# Substitutions in a nanobody against a Maricaulis HPt domain-containing protein

The target is an HPt domain-containing protein from Maricaulis.

Target sequence: MSNWQDHPEVDPTIIQGLIDAVGHDAFSGMRDQFVTDLRSLAEAYKQAHAGADFDQARAHAHALKGAAANIGLVQLSVIAGQLERDGSDPGSDLAAILDRSIVRLEAAS

Starting nanobody, numbered sequentially along the chain: QVQLQESGGGLVQPGGSLRLSCAASGFTPNSPHMSWVRQAPGEGREWVSDISRTTGSTFYADSVKGRFTIARDNVKNTLYLLMDSLKSDDTAVYYCARGAFLAFGTSLDHYEHWGQGTQVTVSS

All structures and binding changes here come from computational prediction, with nothing measured in the lab.

1. What does G105P, in the binder's CDR3 loop, do to the starting design? Prediction: the mutant scores above it. Glycine has no lasting contact with the target, whereas proline rests against target V22 and may also stiffen the loop. Elsewhere, binder H33 and F101 gain packing, while binder N30 and S52 lose hydrogen bonds. G105P is carried forward as the running best.

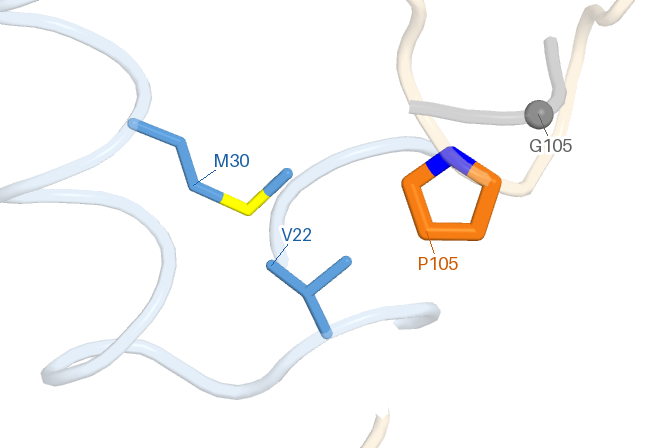
G105P beside target V22 and M30, with the old side chain in gray, the new one in orange and target residues in blue. Dashes in these pictures mark polar contacts in a single prediction; the text goes by what most predictions agree on, which may be fewer bonds.

2. How does F104N, next door in CDR3, fare? Prediction: the modelled interaction gets much weaker. Phenylalanine lies against a hydrophobic patch formed by target L18, F27, M30, F34 and I71. The smaller, polar asparagine instead touches target N70 and hydrogen-bonds to its backbone. In this design, the new contacts apparently fail to make up for the lost packing.

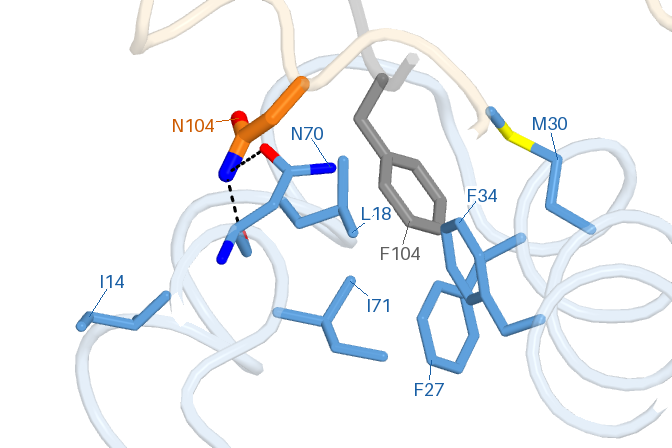
F104N among target L18, F27, M30, F34, N70 and I71.

3. What happens with S52G/S107D, in CDR2 and CDR3? Prediction: this mutant scores far below the running best. Binder S52 only grazes target Q33, while binder S107 hydrogen-bonds to target N70. The mutant cannot be placed reliably on the target, so its contacts are unknown. Either a more flexible CDR2 or a new negative charge at the interface could be responsible.

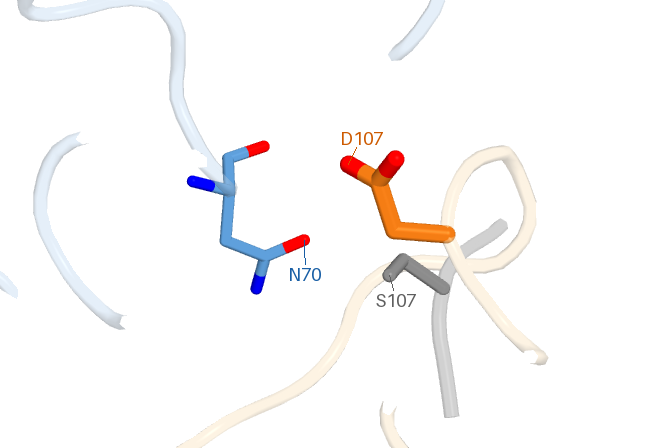
S107D beside target N70.

4. Where does the CDR3 pair F101Y/S107V land? Prediction: below the running best. Tyrosine keeps the ring's packing against target F34, D37, G66 and A67, reaches A63 and adds a hydrogen bond to N70. Valine still touches target N70 but lacks the hydroxyl to replace serine's hydrogen bond. That loss may matter, though the two substitutions cannot be judged separately here.

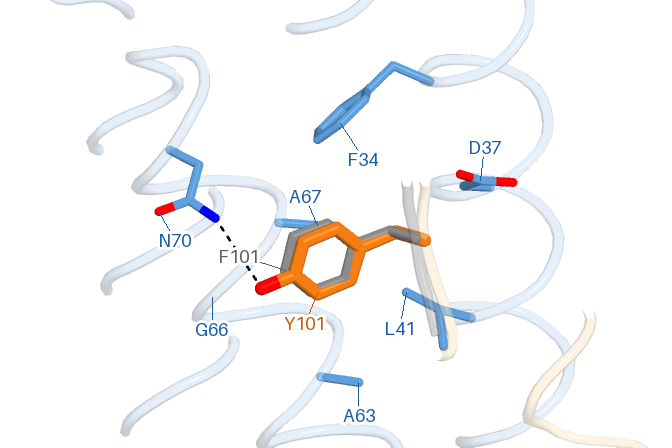
F101Y with target F34, D37, A63, G66, A67 and N70.

5. What about a larger ring, F101W? Prediction: the mutant scores about level with the running best, which stays as it is. Tryptophan keeps contact with target D37, G66 and A67 and trades F34 for A63, while binder H110 loses touch with target G66. The site seems to have room for the extra bulk without rewarding it.

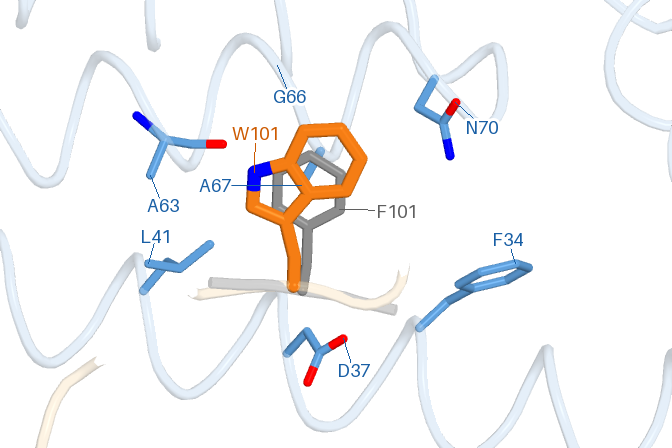
F101W with target F34, D37, A63, G66 and A67.

6. How does CDR3 respond to L102Y? Prediction: the modelled interaction becomes far weaker. Leucine sits against target M30 and Q33, and its backbone hydrogen-bonds to target D37. No dependable structure emerges for the mutant complex, but a long, rigid ring may not fit where leucine does without displacing that backbone.

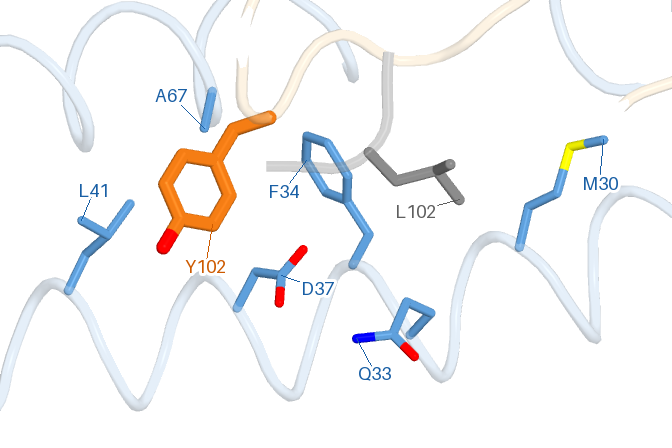
L102Y with target M30, Q33, F34 and D37.

7. And L102F, the same ring without the hydroxyl? Prediction: it also scores far below the running best, and its position on the target is again uncertain. Tyrosine's hydroxyl is therefore unlikely to be the whole problem. The space beside target M30 and Q33 appears to suit a branched aliphatic side chain better than a flat aromatic one.

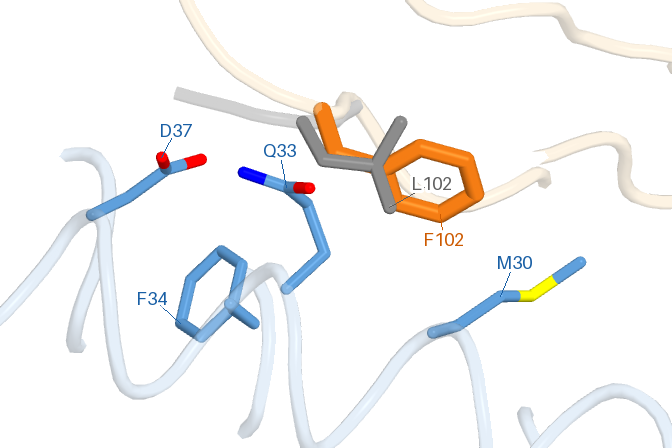
L102F with target M30, Q33, F34 and D37.

8. What is the effect of H33I, in CDR1? Prediction: a much weaker modelled interaction. The binder's histidine touches target Q33 and D37 and hydrogen-bonds to the latter. Isoleucine's side chain cannot make that bond, which could leave the target's carboxylate short of a partner. The mutant complex is too uncertain to confirm this.

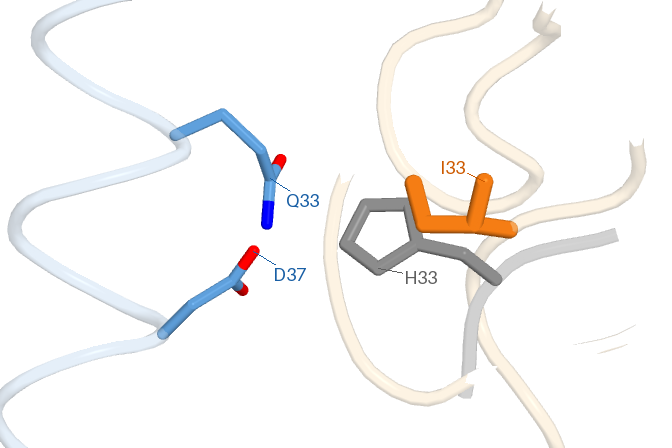
Binder H33I beside target Q33 and D37.

9. How does A100D, in CDR3, compare? Prediction: it scores far below the running best. Alanine lightly brushes target D37, L41 and A63, while aspartate finds no stable partner. Packing is also lost between binder N30 and target H60, binder F101 and target F34, and binder P105 and target V22. Repulsion from the like-charged target D37 is a plausible cause.

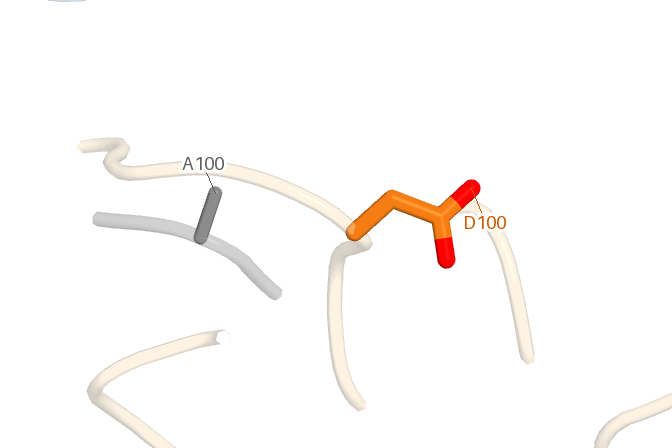
A100D, with the old binder laid onto the new pose and no target residue near enough to draw.

10. What comes of S107L/H110Q, further along CDR3? Prediction: the modelled interaction weakens sharply. In the running best, binder S107 hydrogen-bonds to target N70 and binder H110 rests on target G66. The mutant has no trustworthy placement. Leucine removes a hydroxyl and glutamine removes a ring, and either could contribute.

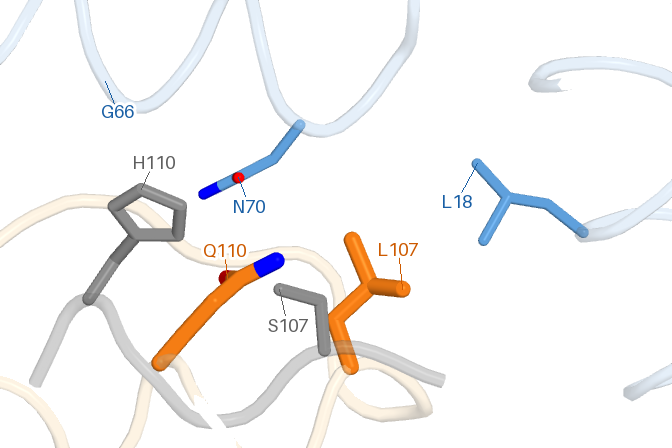
S107L/H110Q with target L18, G66 and N70.

11. How does H33S/L102K, spanning CDR1 and CDR3, score? Prediction: far below the running best, with no reliable model of the complex. Serine may be too short to reach target D37 as histidine does, and lysine brings a charge to where leucine meets hydrophobic target M30. Both binder positions are sensitive to single substitutions, so neither can be singled out.

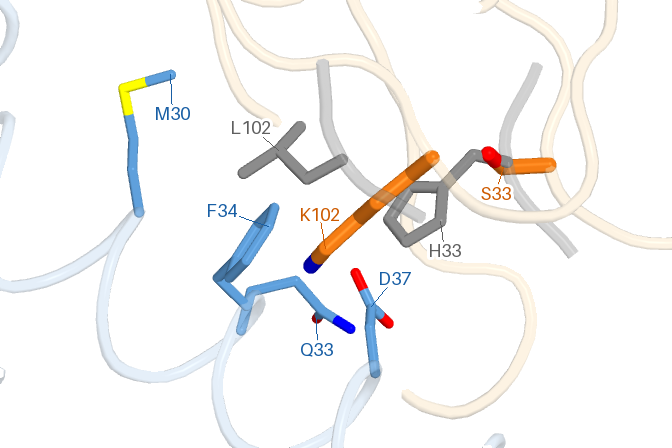
H33S/L102K laid onto the earlier design's pose, with target M30, Q33, F34 and D37.

12. What does S57N/F101Y, in CDR2 and CDR3, do? Prediction: the modelled interaction gets stronger. Binder S57 hardly reaches target Q33, but the longer asparagine hydrogen-bonds to it. Tyrosine retains the packing against target F34, D37, G66 and A67 and adds a hydrogen bond to N70, although binder H110 leaves target G66. Both new bonds may help, but neither substitution is tested alone. The running best is now S57N/F101Y/G105P.

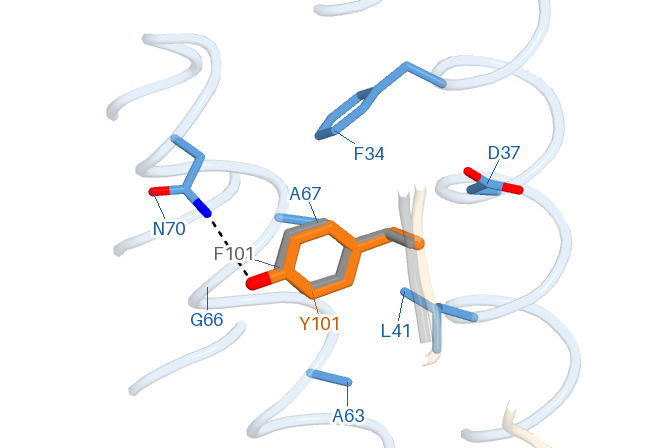
F101Y with target F34, D37, G66, A67 and N70.

13. What if Y101L/F104V swaps these CDR3 rings for aliphatic side chains? Prediction: the mutant falls far below the running best. Leucine still touches target F34, D37 and A67, but loses G66 and the hydrogen bond to N70. Of the hydrophobic patch that binder F104 covers, valine reaches only target L18. The combined loss of coverage probably explains the drop.

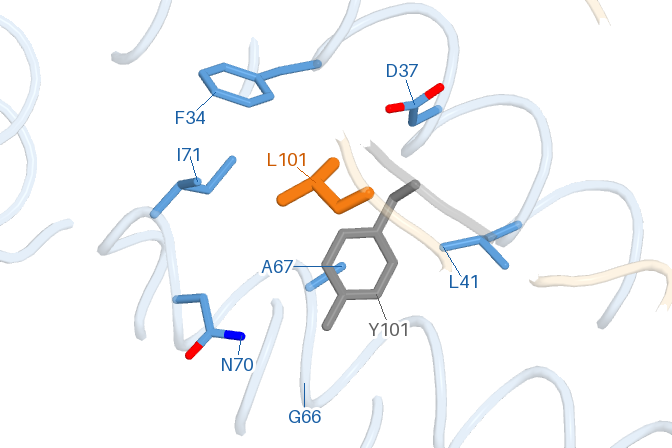
Y101L with target F34, D37, G66, A67 and N70.

14. How does F104L fare on its own? Prediction: the modelled interaction gets weaker. Leucine keeps target L18 and F34 and picks up N70, but gives up F27, M30 and I71. It seems to fill the patch only partly, with no hydrogen bond of its own in return. A new bond between binder N30 and target H60 is apparently not enough to compensate.

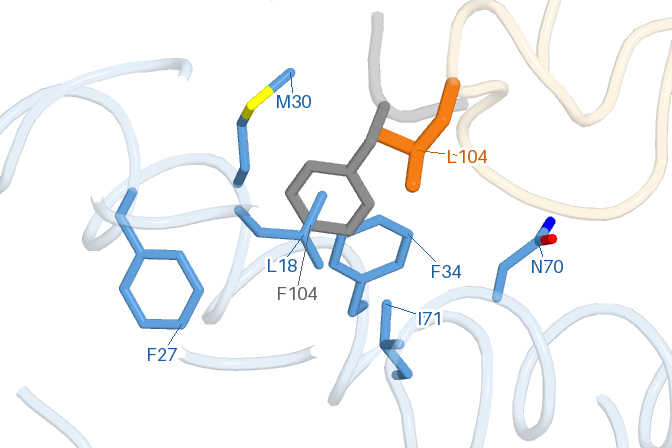
F104L among target L18, F27, M30, F34, N70 and I71.

15. What does F104N do with N57 and Y101 in the binder? Prediction: this time it scores above the running best, and it is carried forward. Asparagine keeps only target L18 from the hydrophobic patch, but it hydrogen-bonds to the backbone of target N70, and its own backbone also bonds to that residue. Binder L102 gains a backbone bond to target N70 and packing against target F34. Meanwhile, binder Y101 leaves target F34 and swaps its hydrogen bond to N70 for packing. This network may repay the loss of the ring. Only S57N/F101Y separates this design from mutant 2, so the reversal depends on one or both of those substitutions.

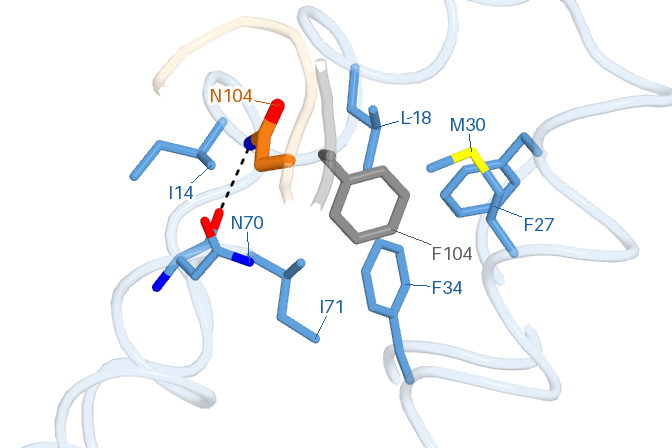
F104N among target L18, F27, M30, F34, N70 and I71.

16. What follows from P105L/T106V, in CDR3? Prediction: a far weaker modelled interaction. In the running best, the proline lies against target L18 and M30, and the threonine just skims target G17 and A21. The mutant cannot be positioned with confidence. Losing proline's constraint on the loop is a possible cause, but the valine may contribute too.

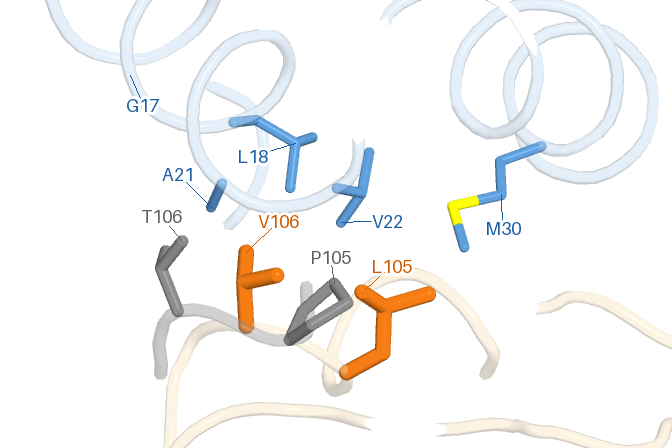
P105L/T106V with target G17, L18, A21, V22 and M30.

17. Where does the CDR2 pair S52I/T55A rank? Prediction: far below the running best. Isoleucine packs against target Q33, which serine only brushes, while alanine loses threonine's hydrogen bond to it. Binder N57 also loses its bond to that glutamine, and binder F59 no longer rests on it. Nonpolar contact seems a poor replacement for the hydrogen bonds around target Q33, though each substitution's share is unknown.

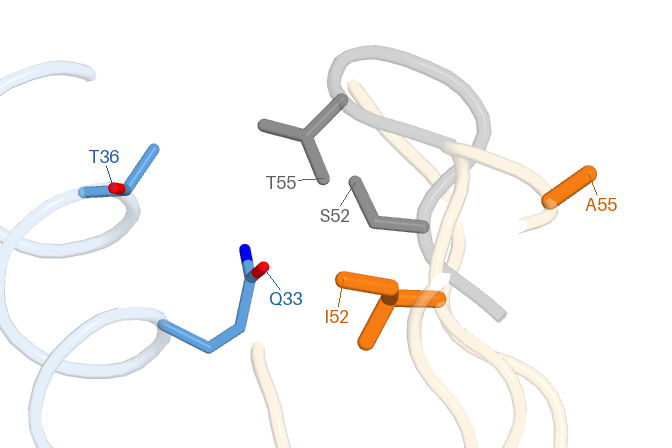
S52I/T55A beside target Q33 and T36.

The best design overall is mutant 15, which carries S57N/F101Y/F104N/G105P. It scores far above the starting nanobody, and its interface is predicted with confidence.

Final sequence: QVQLQESGGGLVQPGGSLRLSCAASGFTPNSPHMSWVRQAPGEGREWVSDISRTTGNTFYADSVKGRFTIARDNVKNTLYLLMDSLKSDDTAVYYCARGAYLANPTSLDHYEHWGQGTQVTVSS

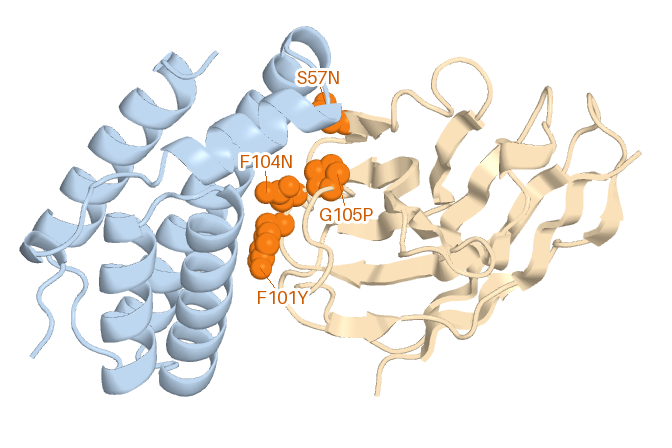
The whole final complex, with the target in pale blue, the binder in pale orange and the side chains of S57N/F101Y/F104N/G105P as orange spheres.

What does this target want from a binder? The predictions favor hydrogen-bond partners for target Q33, D37 and N70, with hydrophobic packing alongside. Target Q33 takes the small polar side chains of binder T55 and N57. Target D37 pairs with binder H33 and the backbone of L102, and target N70 with binder N104 and that same leucine's backbone.

For packing, they favor an aromatic ring at binder position 101 over target G66 and A67, leucine at 102 against target M30, Q33 and F34, and proline at 105 beside target L18 and M30. Binder F59 and N30 add contacts, though neither is varied here. The choice at binder position 104 depends on context: phenylalanine is preferred with S57 and F101, and asparagine with N57 and Y101.

In the binder, the predictions argue against an aromatic ring at 102, aspartate at 100, isoleucine at 33 and leucine at 104. Replacing S52, T55 or S107 also looks risky, although that evidence comes only from paired substitutions.